Student: What makes this site a hard one to bind?

Tutor: It mixes opposite demands. The target, a DUF427 domain-containing protein from Rhodospirillales, puts charged Lys42, Lys72, Glu37, Glu41 and Asp113 close to a greasy, aromatic patch that includes Tyr44, Tyr77, Trp92 and Tyr111. A binder has to pair the charges and also cover the rings. The structures and the binding outcomes we discuss are all computed; none has been measured.

Student: Here are the two chains, numbered straight along each sequence as shown, not by an antibody scheme.
Target: MTDESHRAEISMAGEPYVAKVAGVTVARSDRAMVLEEVYGEKSYPPVIYFPREDVAAESLQPTDHHSHCPIKGDASYFTVKADGEALENAAWTYPQPLPQAAAVKGYVAFYPDKVIVERA
Starting binder, a nanobody: EVQLLESGGGLVQPGGSLRLSCAASGRGFSLYNLAWFRQAPGKERELVSEIFWNGRTIYADSVKGRFTISRDNSKNTLYLQMNSLKPEDTAVYYCNADRLGLPEPENYWGQGTLVTVSS

Modelled complex:
Amino acid sequence: MTDESHRAEISMAGEPYVAKVAGVTVARSDRAMVLEEVYGEKSYPPVIYFPREDVAAESLQPTDHHSHCPIKGDASYFTVKADGEALENAAWTYPQPLPQAAAVKGYVAFYPDKVIVERA
Amino acid sequence: EVQLLESGGGLVQPGGSLRLSCAASGRGFSLYNLAWFRQAPGKERELVSEIFWNGRTIYADSVKGRFTISRDNSKNTLYLQMNSLKPEDTAVYYCNADRLGLPEPENYWGQGTLVTVSS
């Protein structure tokens, strides 16, 4: 398996999405993007990315955690806060993404085991 | 993080059957691609079968028709039903959980369960 077989494909979701923590909406967007990552013939669950302006600013607290993806670039992370909950490093963004992730530059995505992301 | 624990290995005669289980701890089991790999002494680890998050399956040619992979997301458990076992199936069998799409790839392995097919 080579790096050419590792791809990210981005499209408009085409319908509204929300992100919720303990029933509290922390993001809602009509302009969400869907990122599908593929490695060879292996597919993976799609990830919903929200425009930063559609995420409640008070819900995101930057952390010092960072990571690197060879096709998406360097991720910065946030603790997601709502209604007395604080979910450490539960959201991420690519401020300067690599070309395959350019369409979600500055968008925010959430870990689905920590934050509920669903159609609105 | 995810911990994987295999069980169900043992000694079986050729032609026999075994059912392997892999119990997963942690959250998000339904979002992982899950696989069984095996490694016989002196050989490289090889894929036996994989079941994707959406239920699609693949099998190594050497086990098609004899092995069936399945998952039960409500029990956080992966299974491998092994029928018509041959001495060539003797190996340590490993459970694997794999996920991309997150900013850090996640790849977890169990410690393995030994299957011995011998008279």

Tutor: Three binder loops, CDR1, CDR2 and CDR3, do the work. Glu50 in CDR2 and Asp98 in CDR3 both form salt bridges with the target's Lys42. Trp53 covers Tyr44, Pro45 and Pro46, while Pro103 sits among Tyr77, Trp92 and Tyr111. Each variant is compared with the best design so far, which at first is this starting binder.

Student: Leu100, in CDR3, touches the target's Glu37, Tyr39 and Tyr44. Rate Leu100→Val: helps, hurts, or neutral?

Tutor: It hurts, by prediction, so the starting binder stays the best design so far. Val100 still reaches the same three residues, but binder Glu104 loses its hydrogen bond to Tyr77. The smaller side chain may fill the space less well, though the contacts at position 100 don't show it.

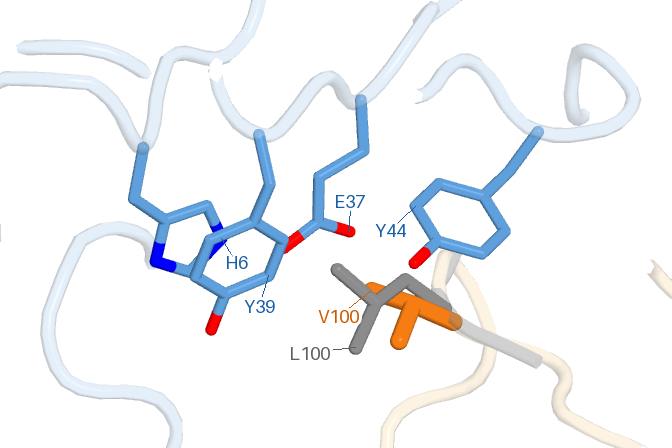
Leu100→Val beside target residues Glu37, Tyr39 and Tyr44, with the old side chain in gray, the new one in orange and the target's residues in blue. Each close-up shows one of several predicted models, with close polar atoms joined by dashes; the text counts only contacts that most of the models share.

Student: Next, three CDR3 replacements together: Asp98→Ile, Arg99→Trp and Leu100→Phe. Asp98 pairs with Lys42 and hydrogen-bonds to Tyr44, Arg99 is only near Tyr44 and Pro112, and Leu100 is as before. What would you expect if all three were applied to the binder and then tested against the target?

Tutor: Expect much weaker binding, going by the predictions; the starting binder is kept. Ile98 has no steady contact with the target. Trp99 gains Pro45, Val47 and Pro112, while Phe100 keeps only Tyr44. Losing the acid that faced Lys42 is a likely cost, but the three changes can't be separated here.

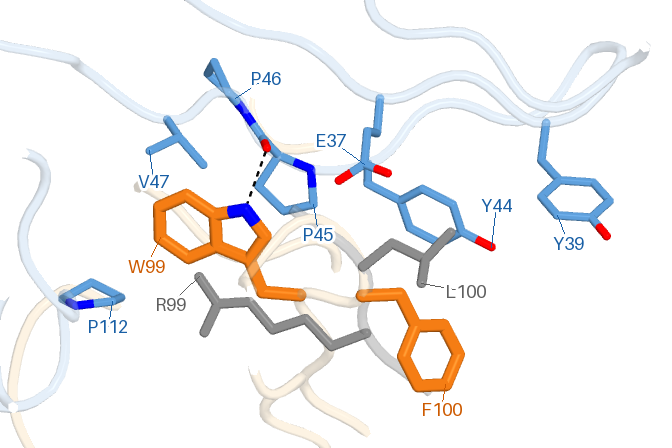
Arg99→Trp and Leu100→Phe near target residues Tyr39, Tyr44, Pro45, Val47 and Pro112.

Student: Gly101 has no side chain, and its backbone hydrogen-bonds to Glu37 and Lys72. I'm tempted to drop Gly101→Asn from the panel. Would that mean missing a better binder?

Tutor: Yes, keep it: the variant is predicted to bind better, and it becomes the best design so far. Asn101's side chain hydrogen-bonds to the backbone of Pro45 and touches Glu37 and Tyr44, while its backbone keeps the bond to Lys72. A polar side chain that can hydrogen-bond where there was none is the probable reason.

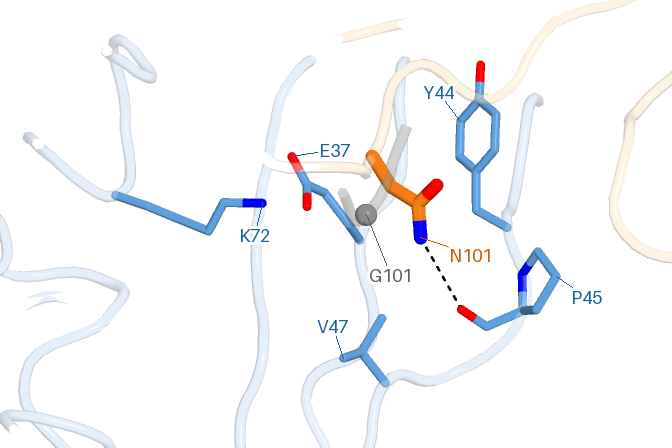
Gly101→Asn near target residues Glu37, Tyr44, Pro45 and Lys72.

Student: Now Trp53→Tyr, Arg99→Lys and Asn101→Gly together. Trp53 covers Tyr44, Pro45 and Pro46, Arg99 now forms a salt bridge with Asp113, and Asn101 holds the contacts you just described. Does the variant lose affinity for the target?

Tutor: Yes, much of it is lost in the prediction, so the design with Asn101 stays. Tyr53 covers the same three residues as the tryptophan did. Lys99, though still positive, hardly meets Asp113, and Gly101 keeps only the backbone bond to Lys72. The lost contacts at 99 and 101 are the likelier causes, but their shares are unknown.

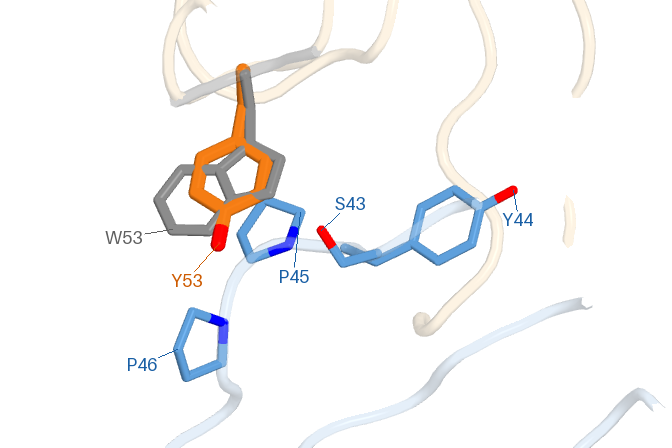
Trp53→Tyr near target residues Ser43, Tyr44, Pro45 and Pro46.

Student: Asp98 still has its salt bridge with Lys42 and its hydrogen bond to Tyr44. What's the verdict on Asp98→Glu?

Tutor: Neutral: predicted binding is about unchanged, and Asp98 stays in the best design so far. Glu98 makes the same salt bridge and hydrogen bond, and also rests against Tyr44. Both side chains are acids, which probably explains the tie.

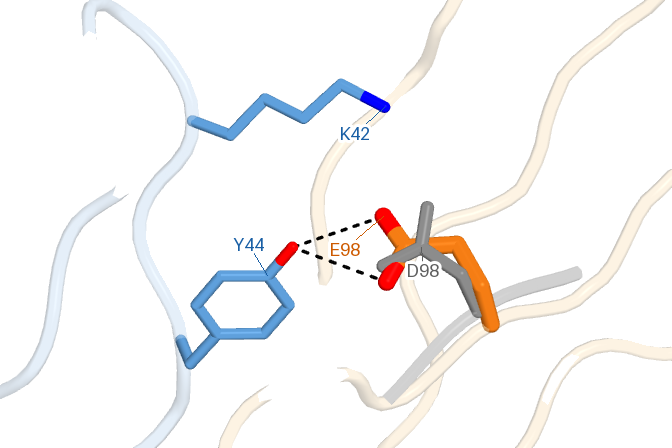
Asp98→Glu facing target residues Lys42 and Tyr44.

Student: Here is another trio: Leu31→Ser in CDR1, with Trp53→Tyr and Ile58→Asn in CDR2. Leu31 touches Pro112, Trp53 covers Tyr44, Pro45 and Pro46, and Ile58 touches Glu41. Rate the set: helps, hurts, or neutral?

Tutor: Neutral, as modelled, so the best design so far doesn't change. Ser31 and Asn58 have little contact left. Tyr53 touches Ser43, Tyr44 and Pro45 and adds a hydrogen bond to the backbone of Tyr44. That bond may offset losses elsewhere, but only the sum of the three is known.

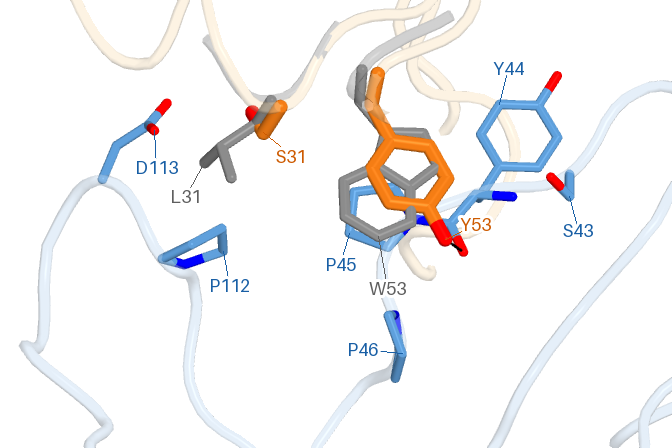
Leu31→Ser and Trp53→Tyr near target residues Tyr44, Pro45, Pro112 and Asp113.

Student: Back to Arg99, by itself this time, with its salt bridge to Asp113. What would you expect if Arg99→Met were applied to the binder and then tested against the target?

Tutor: Expect far weaker binding, on the computed ranking; Arg99 stays. Met99 lies against Pro112 instead, and binder Arg27 also loses its hydrogen bond to the backbone of Asp113. Methionine is long but uncharged, so it can't replace the salt bridge, which is the probable cost.

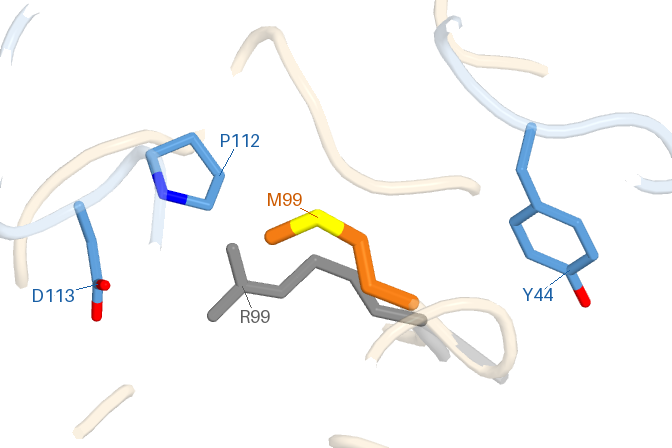
Arg99→Met near target residues Tyr44, Pro112 and Asp113.

Student: Asp98 pairs with Lys42 and bonds to Tyr44. I'm tempted to drop Asp98→Gly from the panel. Would that mean missing a better binder?

Tutor: No, drop it: predicted binding declines sharply, and Asp98 is kept. Gly98 barely meets Tyr44 and has nothing to offer Lys42. Without a side chain there is no negative charge to answer the lysine, which probably accounts for much of the fall.

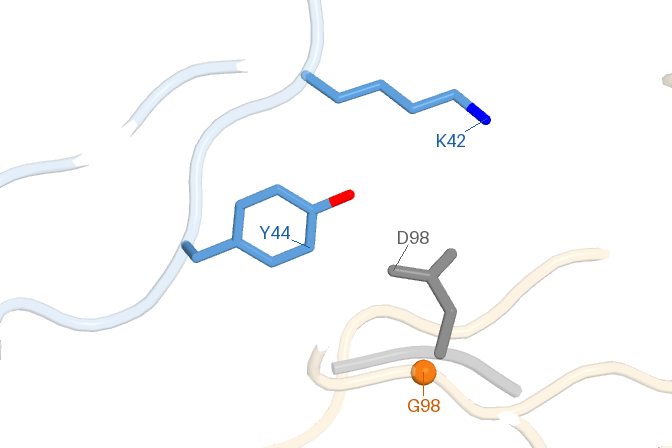
Asp98→Gly facing target residues Lys42 and Tyr44.

Student: Leu100 now touches Tyr39 and Tyr44, and its backbone hydrogen-bonds to Tyr39. Does the Leu100→Ala variant lose affinity for the target?

Tutor: Yes, some affinity is lost in the prediction, so Leu100 stays in the best design so far. Ala100 keeps Tyr44 but loses both contacts with Tyr39. The short side chain probably covers too little of the greasy surface there.

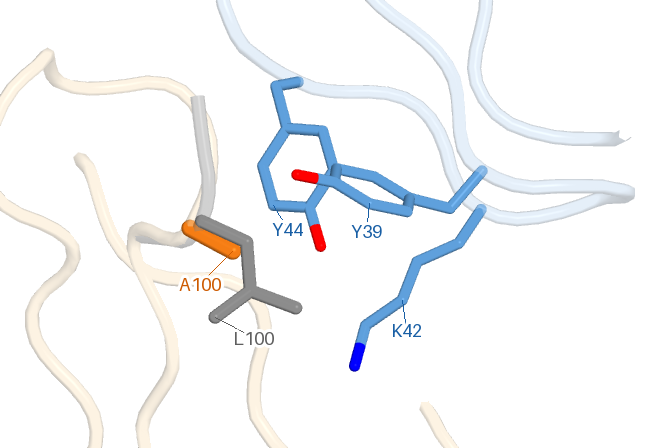
Leu100→Ala near target residues Tyr39 and Tyr44.

Student: Pro103 sits against Tyr77, Trp92 and Tyr111, and its backbone hydrogen-bonds to Ser67. What's the verdict on Pro103→Val?

Tutor: Unfavourable, with much weaker binding predicted; Pro103 is kept. Val103 still touches Tyr77 and Trp92 but loses Tyr111 and the bond to Ser67. Asn101's backbone bond to Lys72 goes too. Valine is greasy as well, so hydrophobicity alone is apparently not enough here.

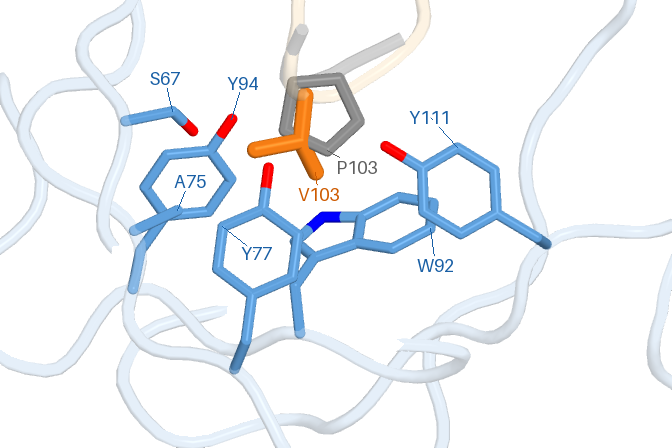
Pro103→Val among target residues Ser67, Tyr77, Trp92 and Tyr111.

Student: In CDR2, Phe52 lies against Glu41 and Lys42. Rate Phe52→Leu: helps, hurts, or neutral?

Tutor: It helps, according to the prediction, and the design with Leu52 and Asn101 becomes the best so far. Leu52 keeps Lys42 but gives up Glu41. Binder Asn33 picks up a contact with Lys42, while Arg27 loses its hydrogen bond to the backbone of Asp113. On balance the contacts don't explain the gain.

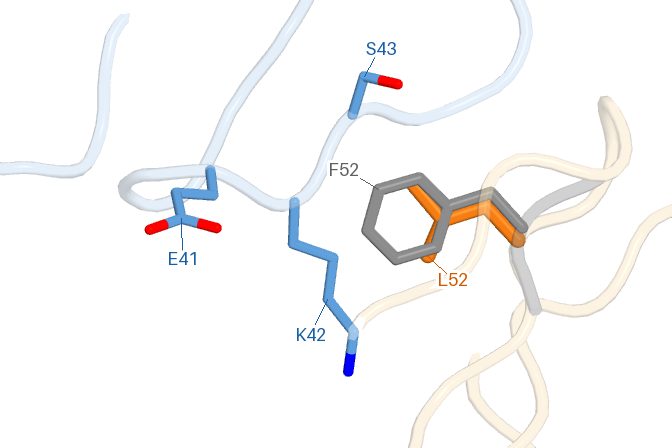
Phe52→Leu near target residues Glu41 and Lys42.

Student: With Leu52 in place, Asp98 still pairs with Lys42 and bonds to Tyr44. What would you expect if Asp98→Glu were applied to this binder and then tested against the target?

Tutor: Expect roughly unchanged binding, by the model's estimate, so Asp98 remains. Glu98 repeats every contact that Asp98 made. As in the earlier background, either acid seems able to answer Lys42.

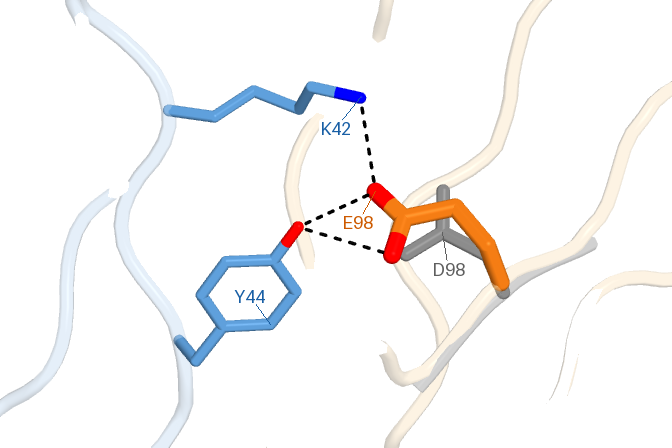
Asp98→Glu, in the binder carrying Leu52, facing target residues Lys42 and Tyr44.

Student: Now Asp98→Glu combined with Leu100→Ile and Leu102→Val. Asp98 has the contacts we just covered, Leu100 touches Tyr39 and Tyr44, and Leu102 touches Tyr111. I'm tempted to drop this variant from the panel. Would that mean missing a better binder?

Tutor: Yes, keep it; it is predicted to bind better, and all three replacements carry forward in the best design so far. Glu98 holds Lys42 and Tyr44, Ile100 touches His6 and Tyr44 instead of Tyr39, and Val102 stays on Tyr111. Pro103 also reaches Ala75. Glu98 alone was neutral in this same background, so the gain probably needs one or both of the others, but nothing shows which.

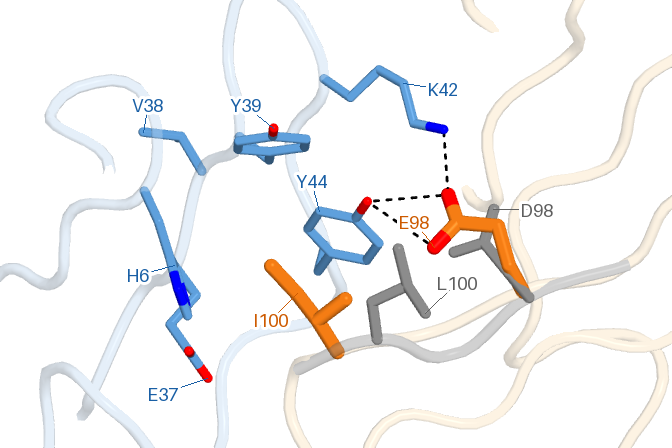
Asp98→Glu and Leu100→Ile near target residues His6, Tyr39, Lys42 and Tyr44.

Student: Pro103 now touches Ala75, Tyr77, Trp92 and Tyr111. Does the Pro103→Ile variant lose affinity for the target?

Tutor: Yes, a great deal of it, as predicted, and Pro103 stays. Ile103 keeps Tyr77 and Tyr111 and adds a backbone hydrogen bond to Tyr77, but it loses Ala75 and Trp92. Like valine, this greasy replacement probably can't match proline's fit among the rings.

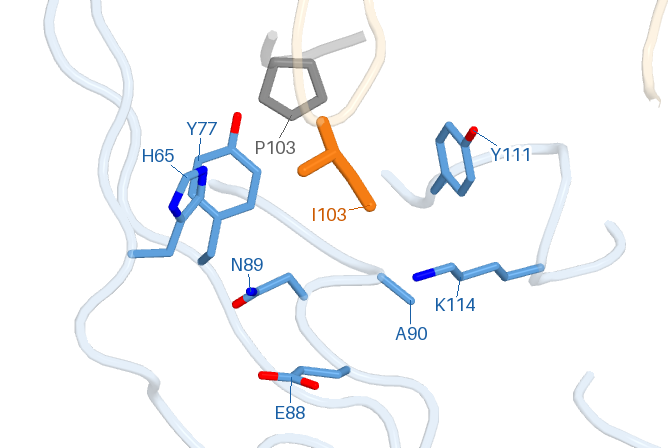
Pro103→Ile near target residues His65, Tyr77 and Tyr111, with the old binder laid onto the new pose.

Student: Arg99 still has its salt bridge with Asp113. What's the verdict on Arg99→Gly?

Tutor: Unfavourable, with far weaker binding expected; Arg99 is kept. Gly99 makes only a faint contact with Tyr44. Arg27 moves against Asp113, yet no salt bridge replaces the lost one. The missing positive charge is the likely reason, as it was with methionine.

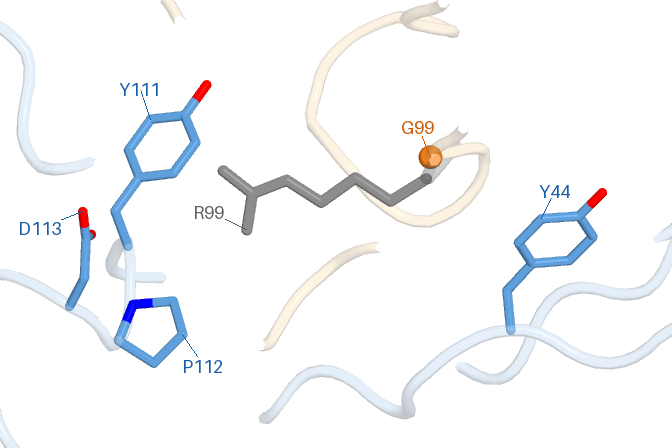
Arg99→Gly near target residues Tyr44, Pro112 and Asp113.

Student: Glu104 hydrogen-bonds to His65 and also touches Ser67. Rate Glu104→Ser: helps, hurts, or neutral?

Tutor: Neutral, on the predictions, so Glu104 simply stays. Ser104 comes only lightly near Ser67, Tyr77 and Tyr111, and the bond to His65 is gone. Those glutamate contacts apparently contribute little overall.

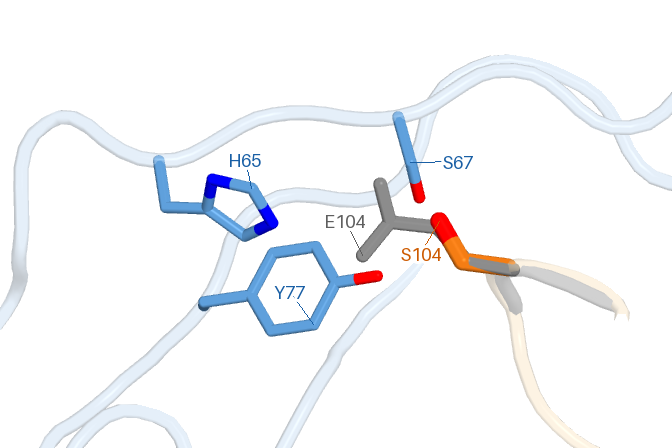
Glu104→Ser near target residues His65, Ser67 and Tyr77.

Student: Three CDR1 replacements now: Arg27→Lys, Gly28→Asp and Asn33→Arg. Arg27 and Gly28 are only loosely near Asp113, while Asn33 hydrogen-bonds to the backbone of Ser43 and touches Tyr44. What would you expect if they were applied to the binder and then tested against the target?

Tutor: Expect far weaker binding, as computed; the best design so far is unchanged. Lys27 gains a salt bridge with Asp113, and Asp28 has no steady contact. Arg33 puts a positive charge near Lys42, and Glu98 loses its salt bridge with that lysine. Repulsion between like charges is a plausible cause, though the three replacements were not separated.

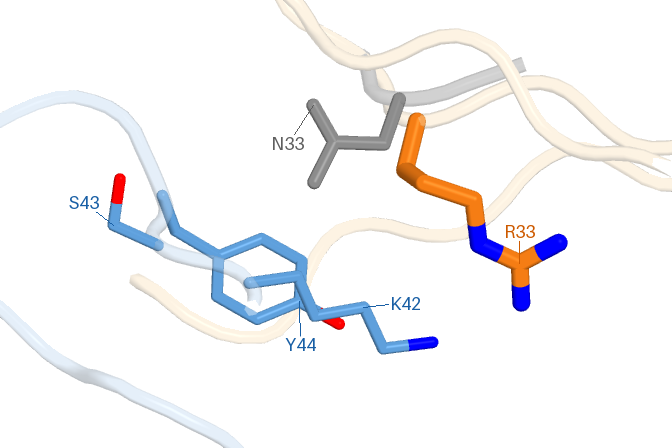
Asn33→Arg near target residues Lys42, Ser43 and Tyr44.

Student: So which design comes out on top overall?

Tutor: The one with Leu52, Glu98, Ile100, Asn101 and Val102. It is predicted to bind far better than the starting binder, with a confidently modelled interface. Whether it really binds is unknown.
Final binder: EVQLLESGGGLVQPGGSLRLSCAASGRGFSLYNLAWFRQAPGKERELVSEILWNGRTIYADSVKGRFTISRDNSKNTLYLQMNSLKPEDTAVYYCNAERINVPEPENYWGQGTLVTVSS

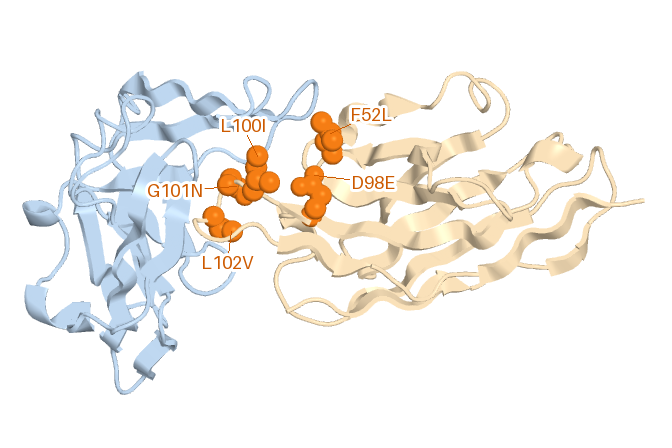
The whole final complex, with the target in pale blue, the binder in pale orange and the side chains that differ from the start as orange spheres.

Student: What does this target want from a binder, then?

Tutor: First, charges in the right places. The predictions favor an acid at 98 to face Lys42, and aspartate and glutamate serve equally well. They favor arginine at 99 for Asp113: methionine and glycine each cost a lot alone, and lysine and tryptophan appeared only in losing combinations. They also advise against a positive charge at 33, beside Lys42, though that evidence comes from a trio.

Student: And the greasy part?

Tutor: Keep proline at 103, among Tyr77, Trp92 and Tyr111, since valine and isoleucine both fall far short in the predictions. At 100, favor a branched side chain of leucine's size. Valine and alanine are predicted to be worse, while isoleucine did well only alongside other changes, as did valine at 102. Leucine at 52 is favored over phenylalanine, for reasons the contacts don't reveal.

Student: That leaves 101 and the tolerant positions.

Tutor: Asparagine at 101 is favored over glycine, probably for its bond to the backbone of Pro45. Position 104 accepts serine without a predicted penalty. Tyrosine at 53 was tolerated in one combination and part of a poor one in another, so its own effect remains open. In short, the predictions favor matching Lys42 and Asp113 with opposite charges, keeping the proline among the rings, and not trimming the side chain at 100.